Student: The target is a DUF86 domain-containing protein from Planctomycetota: MPRSEAQRLQDMRDACERIAGFLAGMDVDAFRADQRTIRAVLYDLVVLGEAAKGISPETRARFPHVPWKAVAGMKDVATHQYHGIMLELVWETVTVRVPELLRALT

The starting binder is: NPSAEEAELKDIGSKVSLAYYLAMENENEDKDKIDERIRSFEDTIKTSTNPAVISMARFGKSLLEDLRDQ

Predicted complex (target, then binder):
Amino acid sequence: MPRSEAQRLQDMRDACERIAGFLAGMDVDAFRADQRTIRAVLYDLVVLGEAAKGISPETRARFPHVPWKAVAGMKDVATHQYHGIMLELVWETVTVRVPELLRALT
Amino acid sequence: NPSAEEAELKDIGSKVSLAYYLAMENENEDKDKIDERIRSFEDTIKTSTNPAVISMARFGKSLLEDLRDQ
């Protein structure tokens, strides 16, 4: 059965919560050195982006403070991460933007 | 001294990070400035021989086109 938009919104909230858990007690230097955490975070950015792409314009209008196009682009941030070149963008996204997104979706 | 490849990747990474920041903040940047940044990405797509740089430039361009067209 296809996933509903409610299920996609829940997938987004769950991914935000997992990312917060992965990063607990971590600074950017620890993050940069922790390839397992980086990979886990990048995977959940893909989950966020894919789920956001499946949300209709009507449902997006219910969450006007969510920057839907940029959230959908989180998959592209993750998949264009060549040799850690965009790692500072990843760090800002997951420590600043993802918590803001979770609040906006709750 | 970083290699020419590494320098090119860092340059495009900075430009894409700015484009992503503008899109995430939904910044009301001057359309002429947005077009200038888009042309910079287009130039990179035309001139770079590095597939990763081209891919990043296409992503940055796409973000700014969406921002401009809102």

Tutor: All structures and binding effects here are computed estimates that experiments would need to confirm.

Student: Tell me whether Y20Q/M24Y/F59K affects binding.

Tutor: It seems to: predicted binding weakens. Neither the starting binder nor this variant, altered in helices 1 and 3, has a reliable placement on the target, so contacts can't explain why.

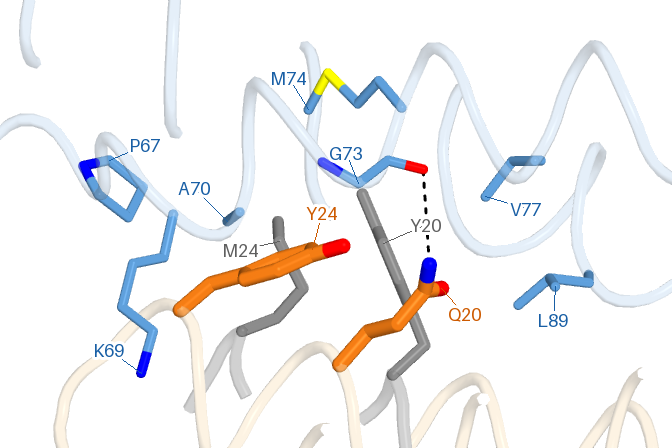
M24Y and Y20Q near target Ala70, Met74 and Val77, with old side chains gray, new ones orange and target residues blue. Only one of the repeated predictions is pictured each time, with dashes for its possible hydrogen bonds; the text counts only contacts that most of the models share.

Student: Is S17R/Y21R/S55D worth pursuing?

Tutor: Yes, it is predicted to bind better, and becomes the parent sequence. The binder now finds a defined position. On helix 1, Arg17 forms a salt bridge with target Glu88 and rests against Leu89, while Arg21 grazes target Glu92 and Arg97. On helix 3, Asp55 brushes target His80. Charge pairing may help, but no mutation can be credited alone.

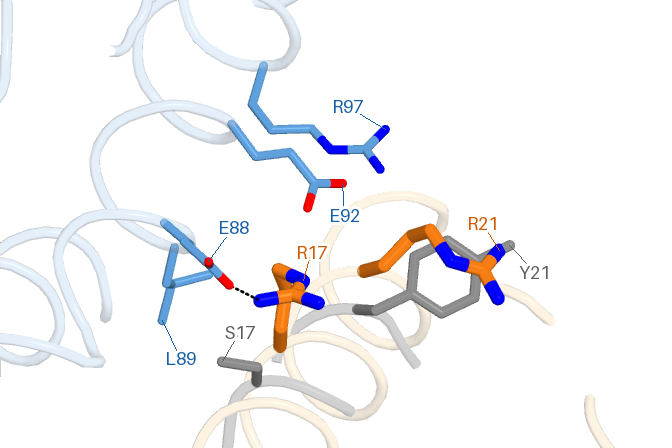
S17R and Y21R beside target Glu88, Leu89, Glu92 and Arg97.

Student: Does L9A/Y20D/A52V cost us anything?

Tutor: Yes, a great deal of predicted binding, and the placement becomes uncertain. Binder Leu9 lay against target Ile85, and Tyr20 against target Ala70, Val77 and Leu89, hydrogen-bonding to Ala70's backbone. Binder Ala52 had no steady partner. Aspartate probably suits that greasy patch poorly, though the mutations aren't separated.

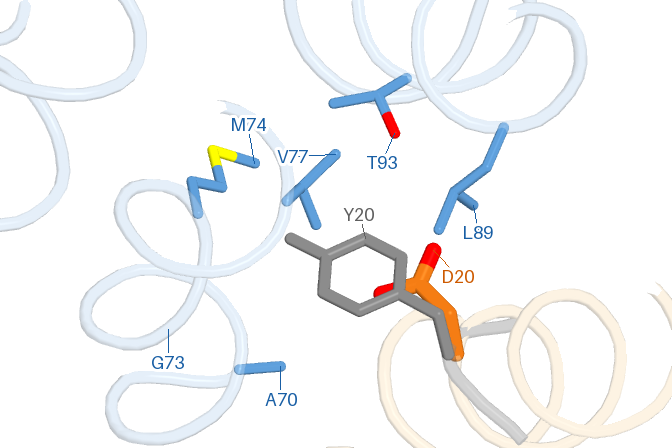
Y20D among target Ala70, Val77 and Leu89.

Student: Up, down, or flat: binding after A52G?

Tutor: Flat, by prediction, so the parent stays. This helix 3 position goes from no lasting contact to skimming target Tyr82, so its methyl seems to matter little here.

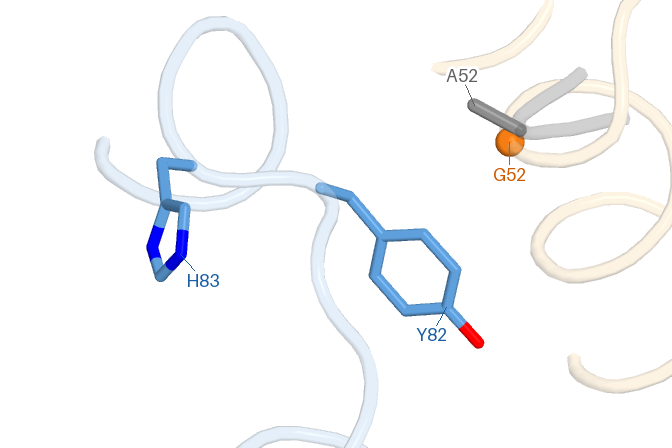
A52G near target Tyr82 and His83.

Student: Tell me whether A23L changes binding.

Tutor: It seems to: modelled binding improves, and we keep it. On helix 1, Ala23 only just reached target Pro67 and Ala70. Leucine settles against target Lys69 and Ala70, probably burying more nonpolar surface.

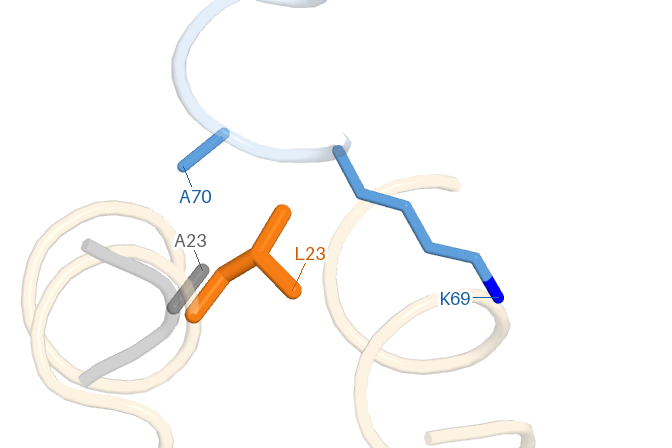
A23L beside target Lys69 and Ala70.

Student: Is M24E/D55L/F59Y worth pursuing?

Tutor: No, it is expected to bind worse, and the binder shifts. Met24 lay against target Pro67, Ala70 and Arg97; glutamate pairs with Arg97 but approaches the like-charged Glu100. Binder Leu55 sits by target Asp76 and Thr79, without aspartate's hydrogen bonds to His80 and Tyr82. The ring at binder position 59 leaves target Asp76 and His80 for Ala70, Gly73 and Met74, keeping Val77. Any of these could contribute.

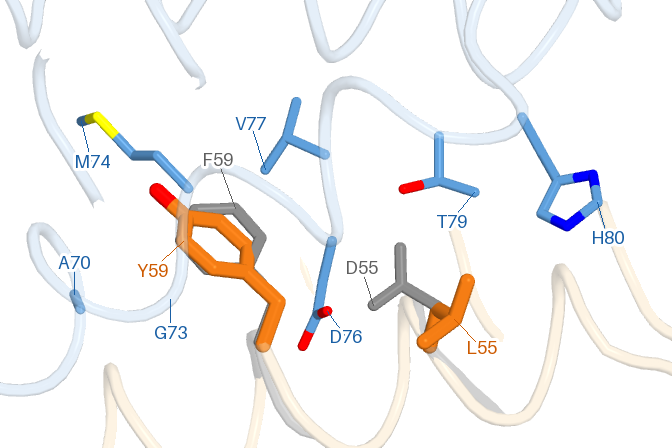
F59Y and D55L near target Met74, Asp76, Val77 and His80, with the old binder laid onto the new pose.

Student: Does R21Y/E25S/F59Y cost us binding?

Tutor: Yes, the predicted loss is large, with no dependable docking left. In the parent, binder Arg21 pairs with target Glu92, and binder Glu25 with target Arg97. Neutral replacements can't form those salt bridges. The mutation at 59 also adds a hydroxyl to a ring nestled against target Asp76, Val77 and His80, so the blame may be shared.

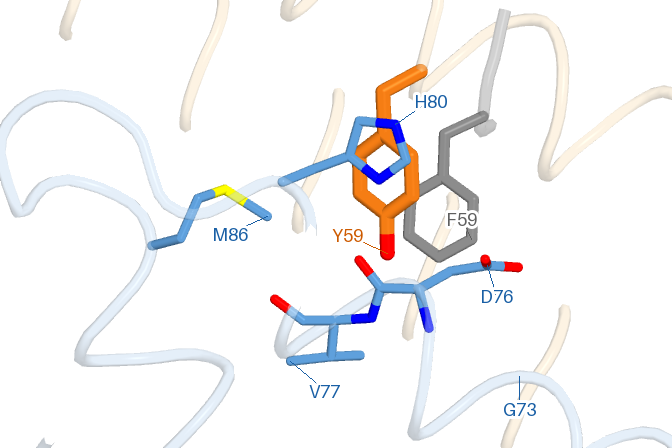
F59Y near target Asp76, Val77 and His80.

Student: Up, down, or flat after D69Q?

Tutor: Flat in the predictions, so we keep aspartate. Either side chain on helix 3 only grazes target Lys69, which may be why the charge hardly matters.

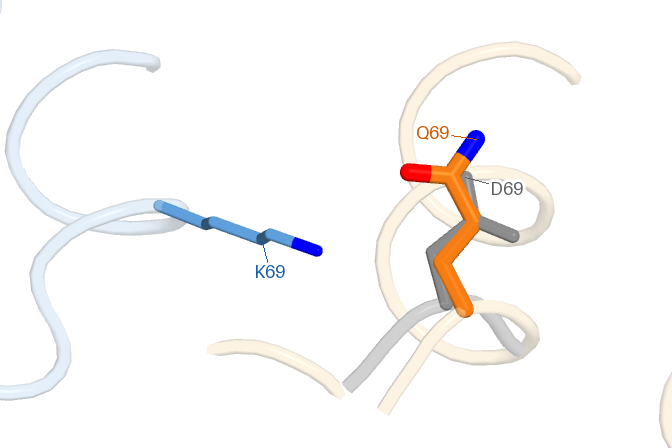
D69Q beside target Lys69.

Student: Tell me whether D55M affects binding.

Tutor: It seems to: computed binding weakens sharply, and the binder's position becomes unclear. Asp55 hydrogen-bonded to target His80 and Tyr82. Methionine is a poor substitute for a carboxylate, suggesting those polar contacts help anchor helix 3.

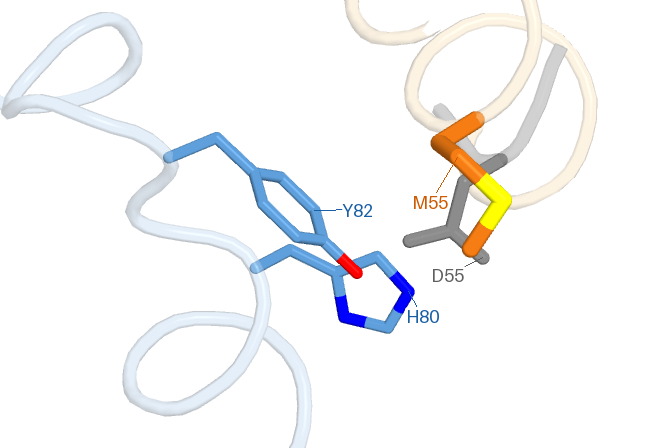
D55M near target His80 and Tyr82.

Student: Is D66T worth pursuing?

Tutor: Yes, predicted binding is better, making this the parent sequence. On helix 3, Asp66 leaned on target Lys69; threonine meets target Ala72 and hydrogen-bonds to Asp76, an acid that aspartate would tend to repel. The binder also shifts: Tyr20 gains target Glu92 and a hydrogen bond to Thr93's backbone, while binder Leu9 leaves target Ile85. The benefit may therefore extend beyond position 66.

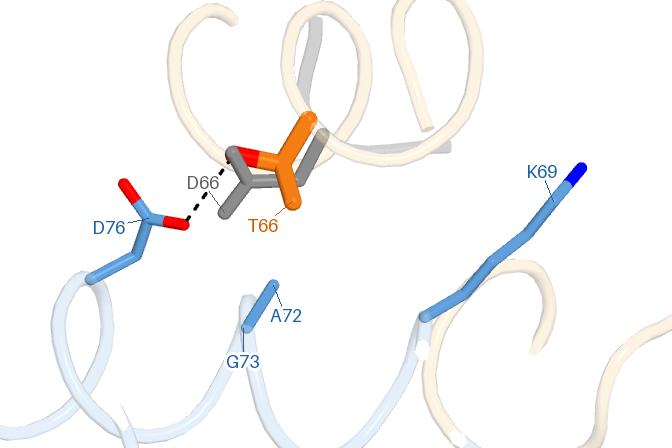
D66T near target Lys69, Ala72 and Asp76, with the old binder laid onto the new pose.

Student: Does R17N/L23D/M24N cost us anything?

Tutor: Yes, modelled binding drops steeply, and no trustworthy arrangement remains. Binder Arg17 paired with target Glu88, Leu23 covered target Lys69 and Gly73, and Met24 covered target Ala70, Gly73, Met74 and Arg97. Short polar replacements plausibly remove both charge pairing and hydrophobic cover from helix 1.

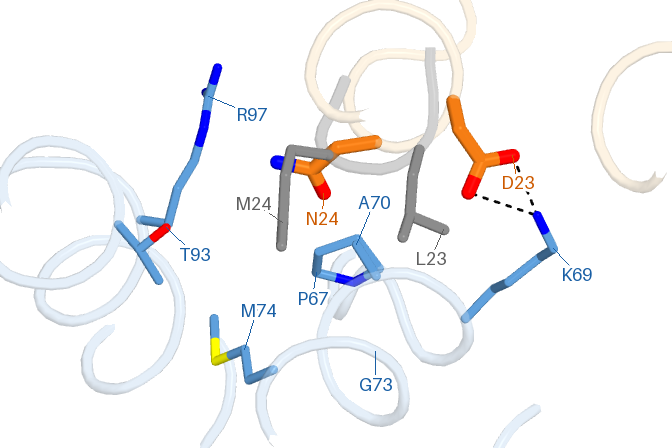
M24N and L23D near target Lys69, Ala70, Gly73 and Met74.

Student: Up, down, or flat after V16Y/Y20N/R58K?

Tutor: Far down, by prediction, with the placement again unresolved. Binder Val16 touched target Ile85, and Arg58 just brushed target His80. Tyr20 spanned target Val77, Leu89 and Glu92 while hydrogen-bonding to Thr93. Asparagine lacks that reach, though extra bulk at 16 might also interfere.

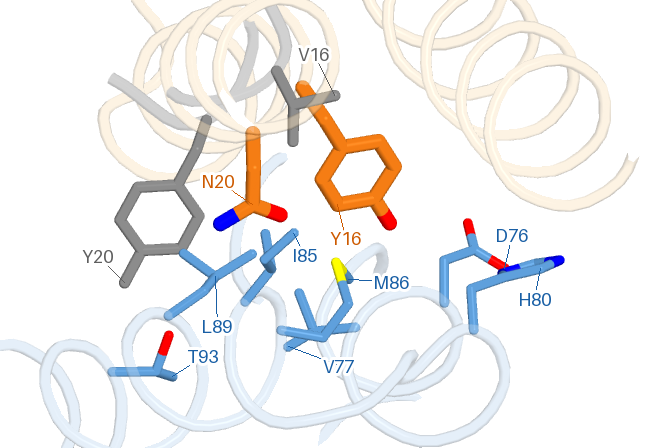
Y20N and V16Y near target Val77, Ile85, Leu89 and Thr93.

Student: Tell me whether E25D/S40F/Q70N affects binding.

Tutor: It seems to: predicted binding improves, and the mutations carry forward together. Binder Asp25 keeps the salt bridge to target Arg97 without sitting close to target Glu92, perhaps easing repulsion. Position 40, on helix 2, has no steady target contact either way, and the binder's terminal Asn70 touches target Lys69 and Ala72 more lightly than glutamine did. The contacts don't settle which mutation helps.

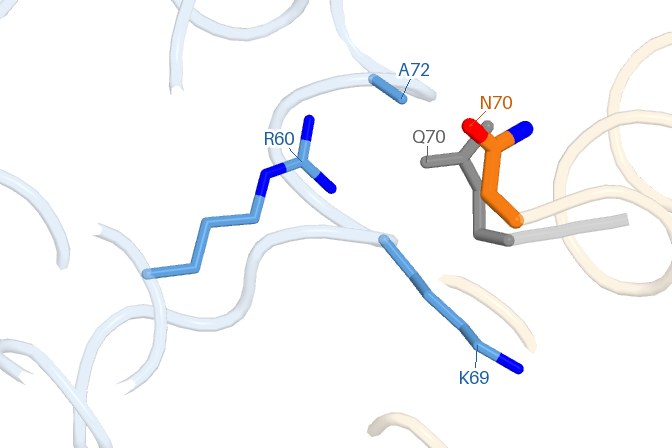
Q70N near target Lys69 and Ala72.

Student: Is Y20S worth pursuing?

Tutor: No, it is predicted to bind far worse. Serine still meets target Leu89 but loses Val77, Glu92 and the hydrogen bonding to Thr93. Binder Asp55 also loses its hold on target His83, its partner in the current parent. This mutation isolates Tyr20, which probably matters because its ring covers nonpolar surface while carrying a hydroxyl to Thr93.

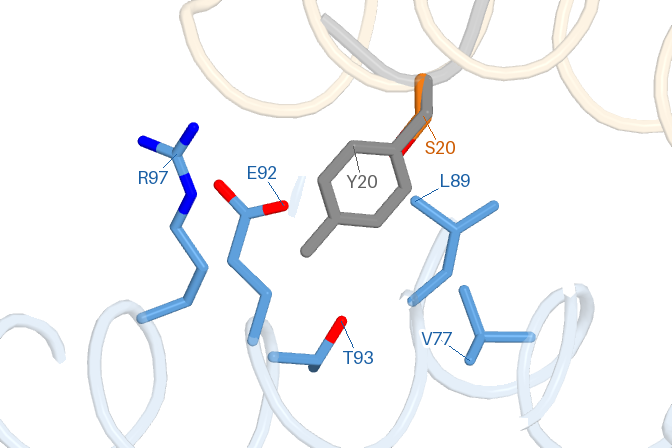
Y20S among target Val77, Leu89, Glu92 and Thr93.

Student: Does T66S cost us anything?

Tutor: Yes, expected binding falls. Serine keeps the hydrogen bond to target Asp76 but loses Ala72, and other contacts rearrange. Threonine's methyl therefore seems to contribute alongside its hydroxyl.

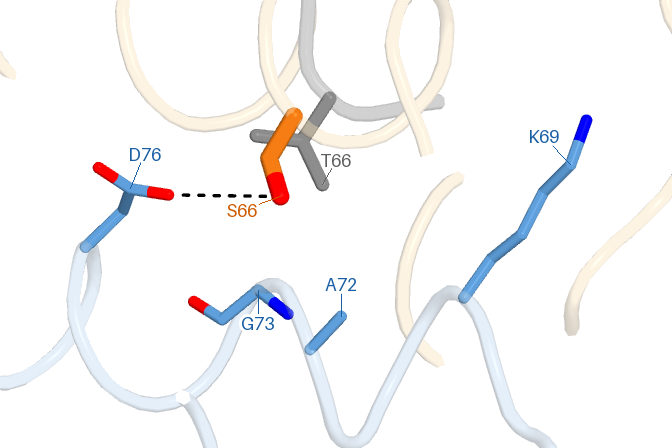
T66S near target Ala72 and Asp76.

Student: Up, down, or flat after M56L?

Tutor: Flat as modelled, so methionine stays. Both side chains on helix 3 rest against target Ile85 and Met86, suggesting either hydrophobic shape serves. Binder Ala52 loses contact with target His83, at no evident cost.

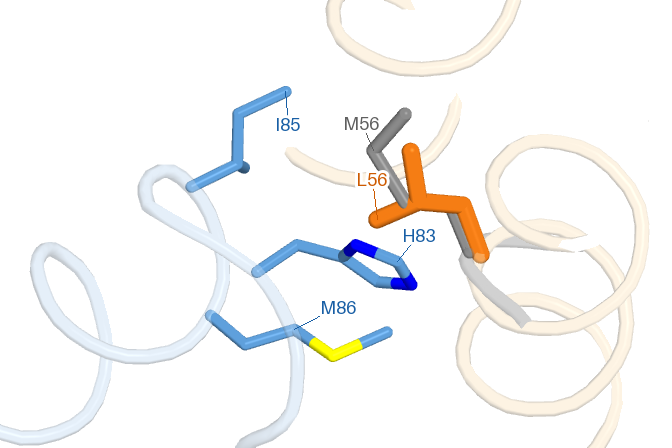
M56L beside target Ile85 and Met86.

Student: Tell me whether Y20K/A52L/L63Q affects binding.

Tutor: It seems to: predicted binding weakens greatly, and the binder has no convincing placement. Binder Ala52 sat against target His83, and Leu63 skimmed target Gly73, Asp76 and Val77. Replacing Tyr20's ring with a flexible charge beside target Val77 and Leu89 is a likely cause, given the serine result, though the other mutations may contribute.

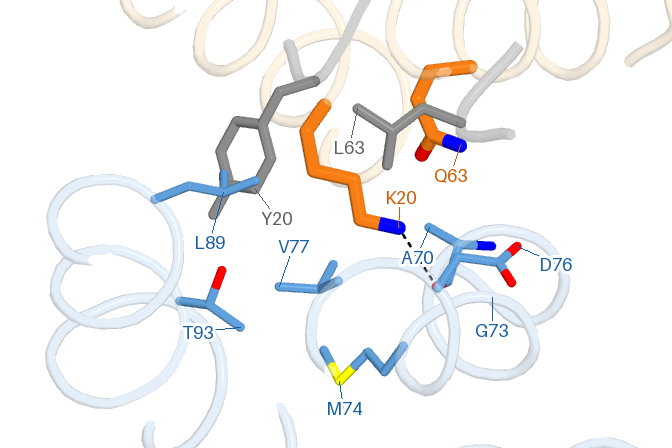
Y20K and L63Q near target Asp76, Val77, Leu89 and Thr93.

Student: Is N26E/D55M/T66Y worth pursuing?

Tutor: No, computed binding is far worse. In a binder loop, Asn26 just reached target Lys69; glutamate hydrogen-bonds to the backbone of target Trp68, Lys69 and Ala70. But binder Met55, lying against target Gln81, His83 and Met86, loses the hydrogen bond to His83. Binder Tyr66 covers target Lys69, Ala72 and Gly73 without bonding to Asp76, and binder Leu23 and Met24 slip off Gly73. The new contacts apparently can't repay those losses.

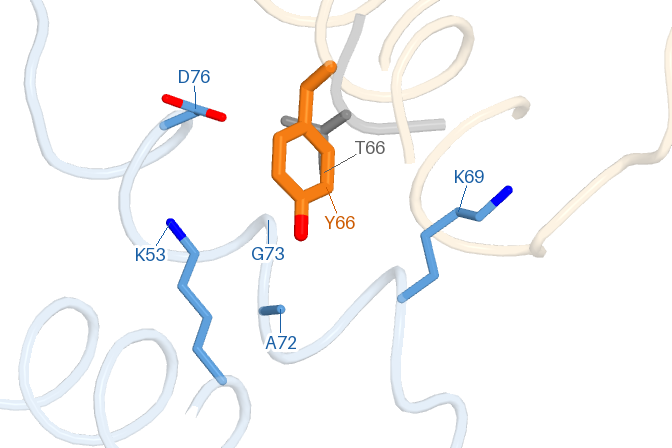
T66Y near target Lys69, Ala72, Gly73 and Asp76.

Student: Which design comes out best overall?

Tutor: The one combining S17R/Y21R/S55D, A23L, D66T and E25D/S40F/Q70N. It has a confidently modelled interface and is predicted to bind far better than the start.

Its sequence is: NPSAEEAELKDIGSKVRLAYRLLMDNENEDKDKIDERIRFFEDTIKTSTNPAVIDMARFGKSLLETLRDN

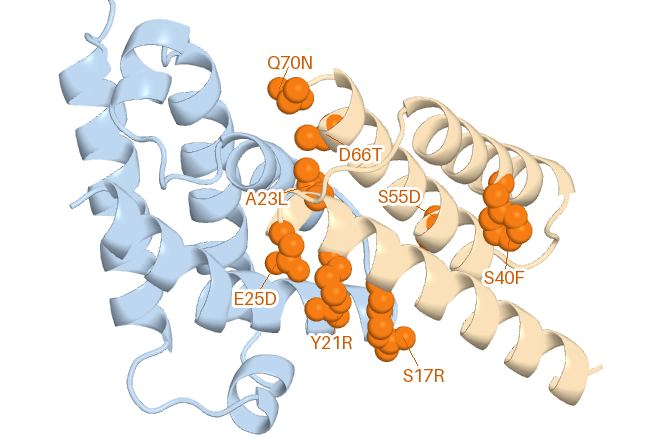
The whole final complex, with the target pale blue, the binder pale orange and side chains differing from the start as orange spheres.

Student: So what does this target want from a binder?

Tutor: The predictions favor a hydrophobic center with matched polar groups around it. On binder helix 1, that means tyrosine at 20, spanning target Val77, Leu89 and Thr93, and nonpolar side chains at 23 and 24 over target Ala70 and Gly73. Arginines at 17 and 21 pair with target Glu88 and Glu92, and an acid at 25 with target Arg97, though these were only changed in combinations.

On helix 3, they favor aspartate at 55 for target His83, methionine or leucine at 56 against target Ile85 and Met86, and threonine at 66 for target Ala72 and Asp76. Phenylalanine at 59, never changed alone, lies among target Val77, His80, Met86 and Leu89.

They disfavor shrinking Tyr20, putting methionine at 55, and having aspartate or serine at 66. Variants that put polar side chains at 23 and 24 or replaced Phe59 also fared worse, albeit alongside other mutations.